The target was glutaredoxin 1 from Halomonas.

Target sequence: MLLAKASQLRHNGRNFLLKAYYFKGALPMFVVIFGRMSCPFCVRAKQLADHLESTGKIEGYRYVDMPTEGVTKEDIAKTAGKPIHTVPQIFVDQQHIGGFTEFDHYVRNKQLLAS

Starting minibinder sequence: QSEFDKDFRVEIILKVPGGIVKESFTLSMKPFKNNPGLAEELIKRLVEYFIEKTGKVDFEKMSLEEAEKLAEKIKRKMKEIYEDKQVKALLAQ

Predicted structure:
């Protein structure tokens, strides 16, 4: 609500300026990966997201290490709206994509690896 | 048309005797569509962090290189704050 009512937010002093505002443009993609670092497909998912970020194809990603952050498969299942039996589990802009295979296919279908 | 369907641009500008340093980045606010309170918290935290970080700095004694490093550090932290809030929004659904 606050964001919808403000077209521009400014905070400035003599030597600094912070501006934050809405504008019409391409929305960047953001990826969330739930997994654990002992899982090879979780590592591969993280590597794919790293690559996409480094080439400017996504705005960023967050790798959630489930044991460290206290996130369970049940937590993910509630968000995904379906049972979760494996890791990794990947979301793109809040949409559940699935595991690594589904993430790789999503990336290829969106042509995010082409130049 | 929801404001959460638009880009949210953040610009950081630091002025030192050696020149002006600009950093910027763009955030999607779509993840907060179902949790607008988290979006408000995000903006508040970004502003609070910026105030905290710039309020202790003597910019008149800062080199251009130091200002570039500070602006990059601020940008990195602000993106981290965004990333943490986005995960919270995802798990709160």
């Amino acid at each position: 609500m606050l964001l919808a009512k403000a077209s521009q937010l400014r905070h400035n002093g003599r030597n600094f300026l912070l501006k934050a505002y809405y504008f019409k443009g391409a929305l960047p993609m953001f990826v969330v990966i739930f997994g654990r670092m002992s899982c090879p497909f979780c590592v591969r998912a993280k590597q794919l997201a790293d690559h996409l970020e480094s080439t400017g194809k996504i705005e960023g990603y967050r790798y959630v290490d489930m044991p460290t952050e206290g996130v369970t498969k049940e937590d993910i299942a509630k968000t995904a709206g379906k049972p979760i039996h494996t890791v990794p589990q990947i979301f793109v802009d809040q949409q559940h994509i699935g595991g690594f295979t589904e993430f790789d296919h999503y990336v290829r279908n969106k042509q995010l690896l082409a130049s | 048309q929801s404001e959460f369907d638009k880009d949210f641009r953040v610009e950081i500008i630091l002025k030192v005797p050696g020149g002006i340093v600009k950093e910027s980045f763009t955030l999607s606010m779509k993840p907060f569509k179902n949790n607008p309170g988290l979006a408000e918290e995000l903006i508040k935290r970004l502003v609070e962090y910026f105030i905290e970080k710039t309020g202790k700095v003597d910019f008149e004694k800062m080199s251009l290189e130091e200002a570039e490093k500070l602006a990059e550090k601020i940008k990195r932290k602000m993106k981290e704050i965004y990333e943490d809030k986005q995960v919270k929004a995802l798990l709160a659904q």

All structures and outcomes were computed, not measured, so every verdict on binding rested on a predicted interface.

## Mutant 1

For the E83R variant, predicted affinity rose sharply relative to the starting design. Binder E83, in the second helix, had rested against target F30 with its negative charge near target E53. Arginine kept the F30 contact, formed salt bridges with target E53 and E59, and hydrogen-bonded to the E59 backbone. Turning repulsion into attraction probably explained the gain, and this mutant became the current lead.

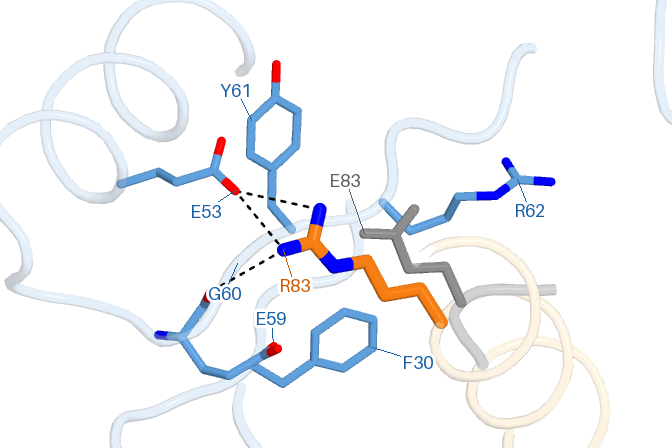
E83R beside target F30, E53 and E59, with the old side chain gray, the new one orange and target residues blue. These views use one predicted model apiece and draw its polar contacts as dashes; the text follows the consensus of the predictions, so the two can differ.

## Mutant 2

R9G+L14V+K79R gave a much looser predicted binder than the current lead. In the binder's first strand, G9 kept the backbone hydrogen bond to target Y21 but lost arginine's packing against Y21 and F23, while V14 settled against target F16. Binder R79 traded a salt bridge with target E59 for a hydrogen bond to its backbone. Either loss could have contributed.

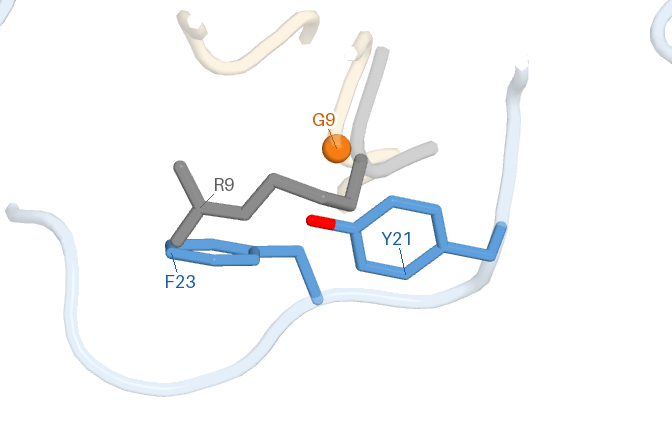
R9G with target Y21 and F23.

## Mutant 3

Modelled engagement of the target by the R9V+S28Y+P31L variant waned markedly. Binder V9 still touched target Y21 but lost the backbone hydrogen bond to it and the contact with F23. In the binder loop, Y28 reached target P28, and L31 added target L27 and D93. These additions apparently could not offset the weakened strand pairing.

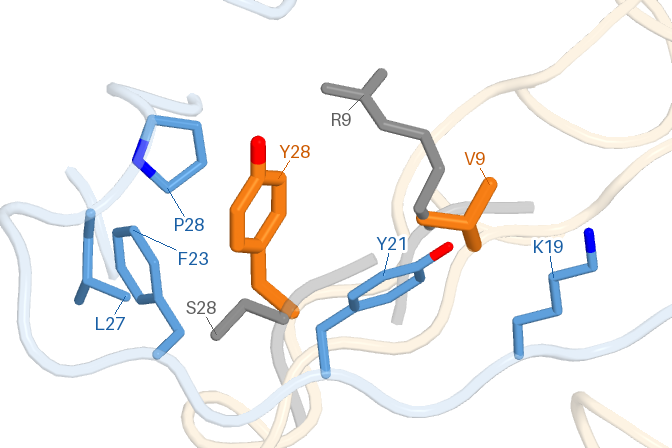
R9V+S28Y with target Y21, F23, L27 and P28.

## Mutant 4

For I13V+E40W, predicted affinity fell far below that of the current lead. Binder V13 preserved the contacts with target L17. Position 40, in the binder's first helix, left target L2 for S7, L9 and Y22, and the binding pose shifted. The bulky tryptophan may have forced that shift, although it was not tested alone.

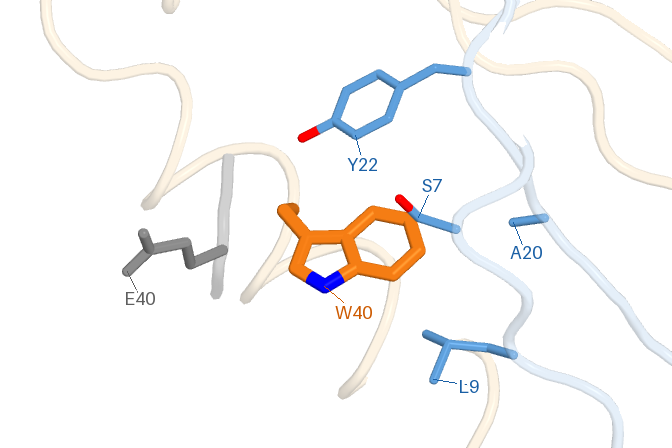
E40W near target S7, L9 and Y22, with the old binder laid onto the new pose.

## Mutant 5

The A39F+K44F mutant was predicted to bind more loosely than the current lead. Binder A39 had only grazed target A4, whereas F39 lay against target L2 and A6. Binder F44 merely brushed target Q8. Elsewhere, binder T26 lost target F23, but the contacts offered no clear cause for the decline.

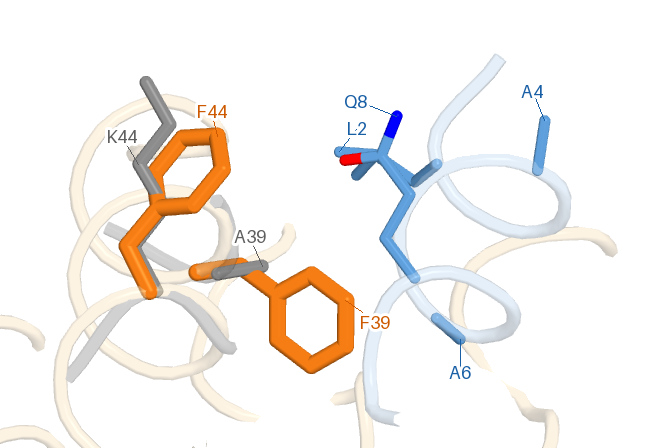
A39F+K44F with target L2, A4, A6 and Q8.

## Mutant 6

With I51L, computed engagement of the target weakened. The leucine, in the binder's first helix, retained target H11 and added F16. However, binder F50 lost target H11 and binder F59 lost target F16, suggesting that the new contact came at its neighbors' expense in this background.

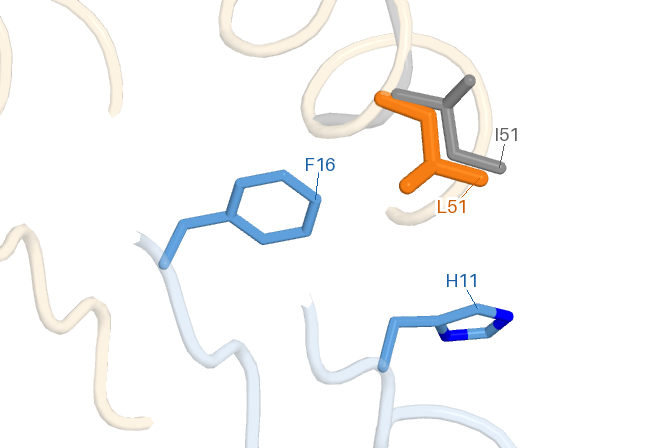
I51L with target H11 and F16.

## Mutant 7

For the L90M variant, predicted affinity fell relative to the current lead. Binder L90, late in the second helix, had occupied a largely hydrophobic site formed by target V32, F34, T79, F91 and Q94. Methionine kept all but Q94, and binder R83 lost its salt bridge to target E59. A flexible, unbranched chain may have fitted the site less well.

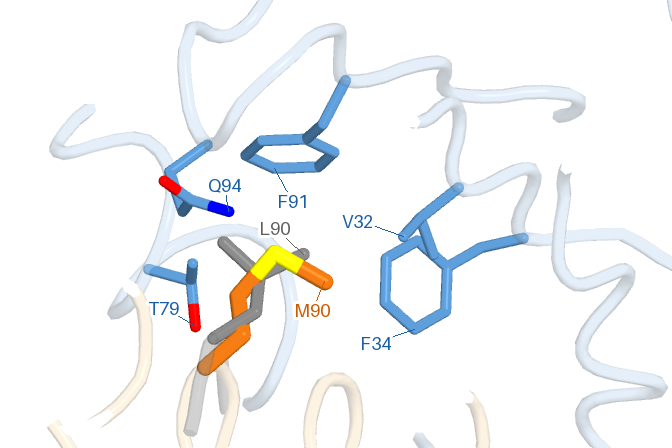
L90M among target V32, F34, T79, F91 and Q94.

## Mutant 8

D7P+D84E+L90A produced a far looser binder than the current lead in the prediction. Binder P7 spread across the target loop from F23 to L27, but binder E84 lost aspartate's salt bridge with target R62. Binder A90 kept only a backbone hydrogen bond to target T79, vacating the hydrophobic site. The losses along the second helix were the likelier causes.

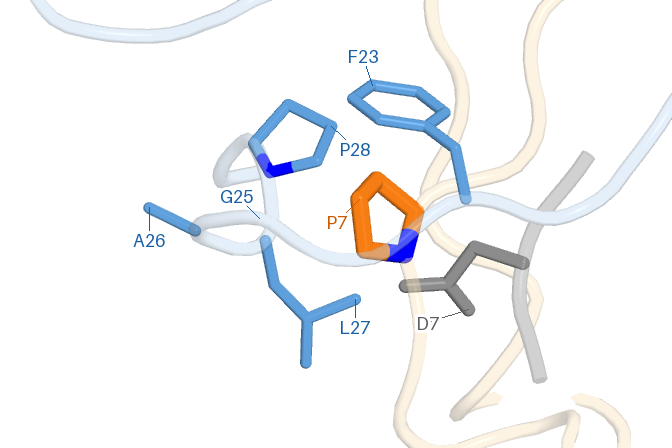
D7P with target F23, G25, A26 and L27.

## Mutant 9

Predicted engagement by the T26S+Y82H+Q93A variant dropped steeply. Without threonine's methyl group, S26 in the binder's second strand kept target L27 but lost F23. Binder positions 82 and 93 made little contact before or after. The lost aromatic contact was a plausible cause, though the mutations were not separated.

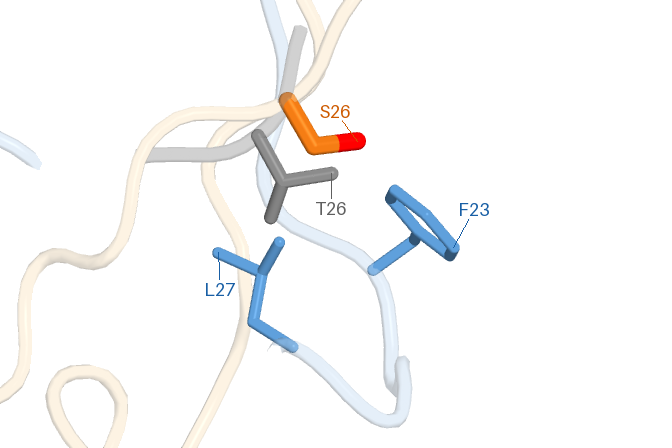
T26S with target F23 and L27.

## Mutant 10

For D7P+R9K+A39R, predicted affinity rose above that of the current lead. Binder P7 kept the backbone hydrogen bond to target F23 and lay against F23, G25 and A26 instead of L27. Binder K9 preserved arginine's contacts with target Y21 and F23, while binder R39 made no lasting contact. Proline may have helped by stiffening the binder loop, but its effect was not isolated. All three mutations joined E83R in the current lead.

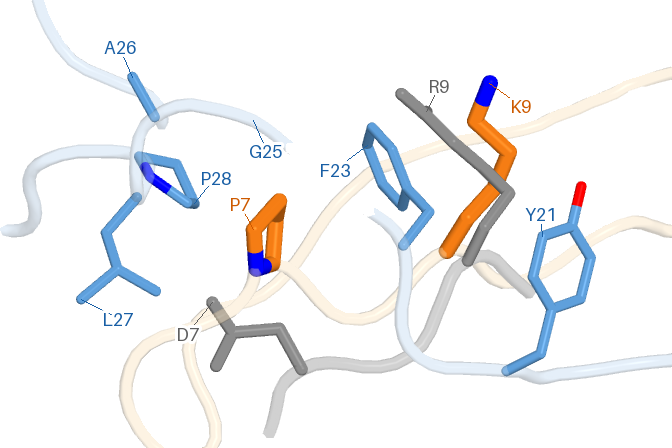
D7P+R9K with target Y21, F23, G25 and A26.

## Mutant 11

E11I+E60Y+Q86V was predicted to bind about as tightly as the current lead. Binder I11 kept its backbone pairing with target K19 but lost the K19 salt bridge and a hydrogen bond to Y21. Binder Y60 gave up the hydrogen bond to target N15, and binder V86 still touched target F30. Those polar bonds seemed dispensable in this combination, but the mutations were not carried forward.

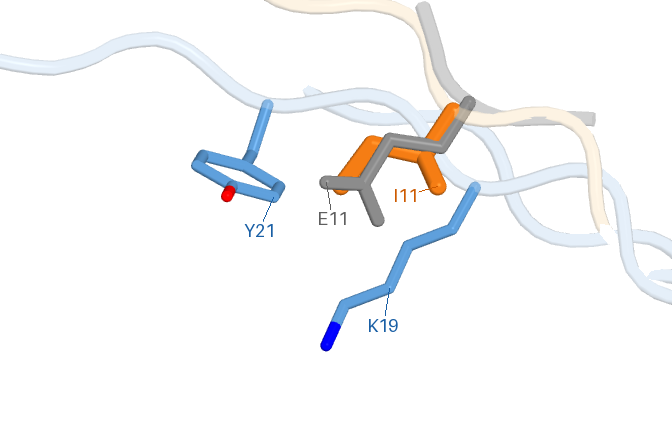
E11I with target K19 and Y21.

## Mutant 12

With E3N+P7Y, modelled engagement of the target waned greatly. Binder N3 lost glutamate's contact with target Y22. Binder Y7 retained the backbone bond to target F23, but its packing moved from F23, G25 and A26 to L27 and P28. The large ring probably suited this loop less well than proline, although either mutation could have been costly.

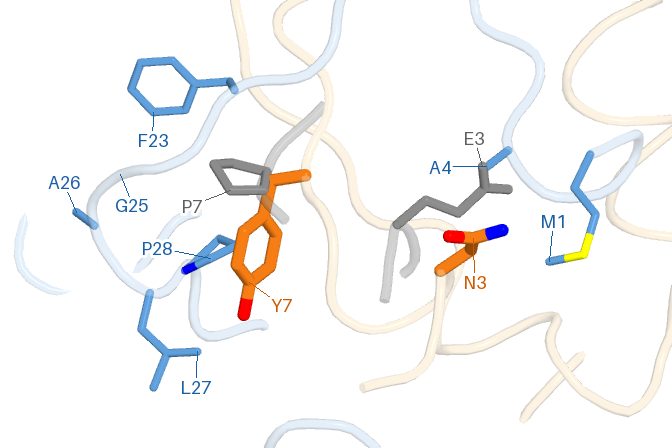
E3N+P7Y with target M1, A4, F23, L27 and P28.

## Mutant 13

For T26S+P31Y, computed affinity fell relative to the current lead. Binder Y31 added packing against target F30 and D93 and hydrogen bonds with D93 and Q94. Meanwhile, binder S26 and S28 lost target P28, and binder K79 lost its salt bridge to target E59. The new contacts apparently did not repay the loss of established ones.

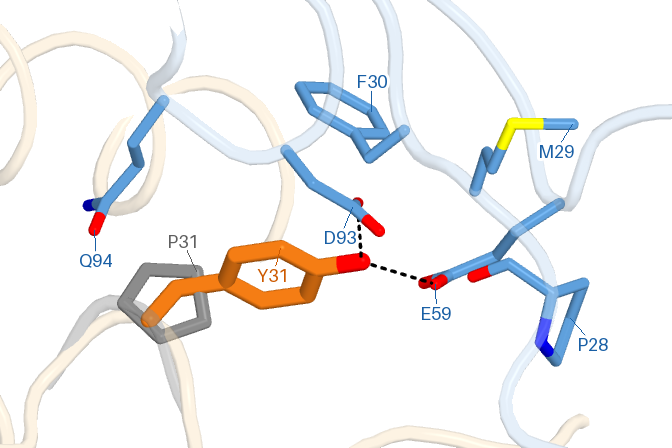
P31Y with target F30, D93 and Q94.

## Mutant 14

I51L was evaluated again, now alongside the mutations adopted from mutant 10, and was predicted to bind about as tightly as the current lead. Binder L51 lost target H11 and only skimmed F16, while binder L14 gained contact with target F16. These changes may have balanced out, and the current lead was retained.

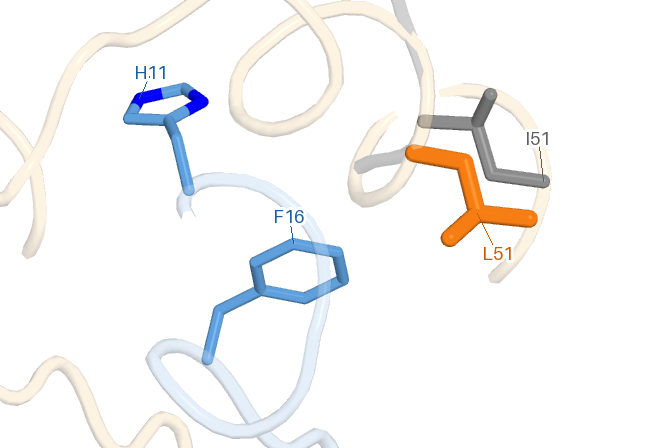
I51L beside target H11 and F16.

## Mutant 15

Predicted engagement by the K9I+T26L+F50I variant diminished. Binder F50 had spanned target H11, F16, L17 and L18, whereas isoleucine reached only F16. Binder I9 kept its backbone bond to target Y21 but no longer lay against that residue, and binder L26 preserved threonine's contacts. Removing the broad aromatic face at position 50 probably contributed.

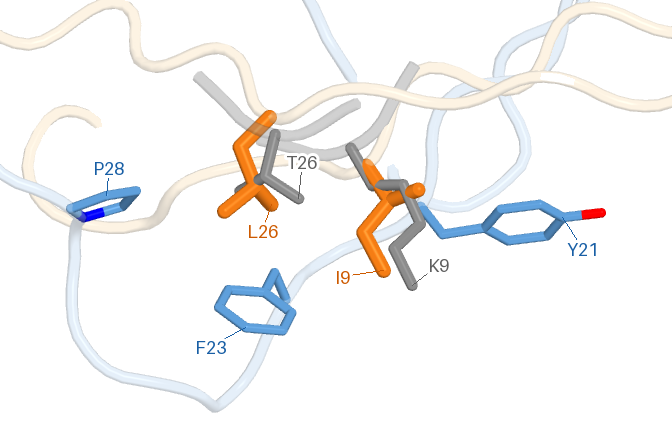
K9I+T26L with target Y21, F23 and P28.

## Mutant 16

For L90N, predicted affinity fell far below that of the current lead. Binder N90 made backbone hydrogen bonds with target T79 and Q94 but lost packing against V32, F34 and T79. As a single mutation, it gave good evidence that this hydrophobic site disfavored a polar amide, even one close to leucine in size.

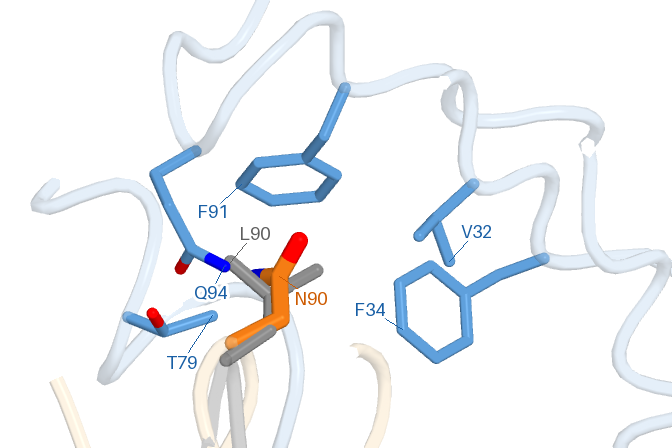
L90N among target V32, F34, T79, F91 and Q94.

## Mutant 17

E3W+K9D yielded a much looser predicted binder than the current lead. Binder W3 touched target A4 in place of Y22. Binder D9 stayed paired with target Y21 but no longer reached F23. Aspartate lacks lysine's long aliphatic stem and is a poor strand former, which may explain part of the loss.

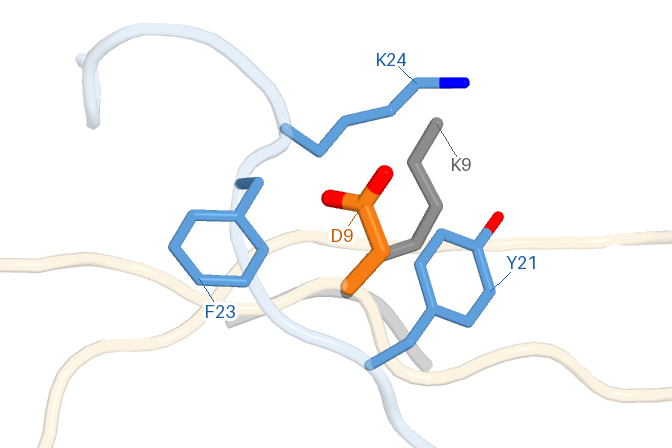
K9D with target Y21, F23 and K24.

## Mutant 18

With I51L+L90V, predicted engagement of the target intensified. Binder L51 kept target H11. Binder V90 gave up packing against target T79 and Q94 but held V32, F34, F91 and the backbone bond to T79, while binder A89 gained a backbone hydrogen bond to target Q94. Because I51L alone had been neutral in this background, the gain probably came from the compact valine, by itself or together with L51. Both mutations were kept.

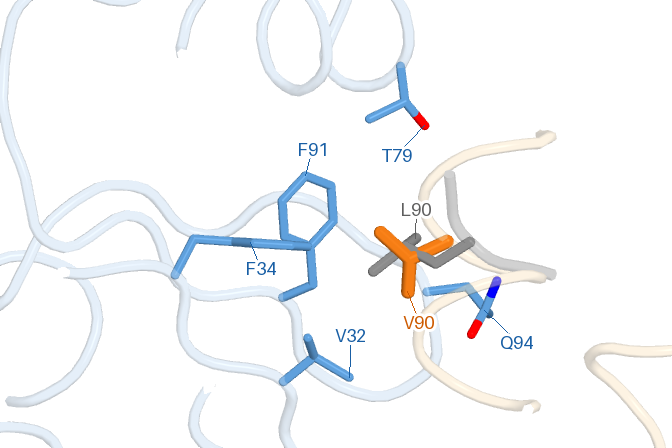
L90V among target V32, F34, T79, F91 and Q94.

## What the predictions favored

The best design was mutant 18, which carried D7P+R9K+A39R+I51L+E83R+L90V and was predicted to bind far more tightly than the starting design.

Final sequence: QSEFDKPFKVEIILKVPGGIVKESFTLSMKPFKNNPGLREELIKRLVEYFLEKTGKVDFEKMSLEEAEKLAEKIKRKMKEIYRDKQVKAVLAQ

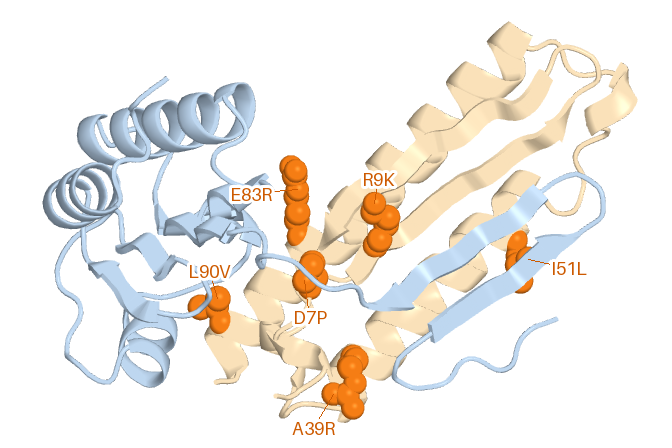
The final complex, with the target pale blue, the binder pale orange and the side chains that differ from the start as orange spheres.

The predictions favored a binder whose backbone, at positions 7, 9, 11, 13 and 15, paired with target F23, Y21, K19, L17 and N15, respectively. Along that edge, the best designs had proline at 7 and a long lysine or arginine at 9, lying across target Y21 and F23. They also retained binder E3 against target Y22, binder T26 against target F23, and the aromatic binder F50 over target F16, L17 and L18. These preferences were inferred from combined mutations.

The clearest evidence came from the binder's second helix. Position 83 favored a positive side chain facing target E53 and E59, and position 90 favored a branched hydrophobic one, valine or leucine, against target V32, F34 and F91. The predictions argued against an acidic residue at binder position 83 and against methionine or asparagine at 90. Less directly, they also disfavored alanine at 90, shorter side chains at 9, serine at 26, and large aromatic residues added at the margins at the cost of existing contacts.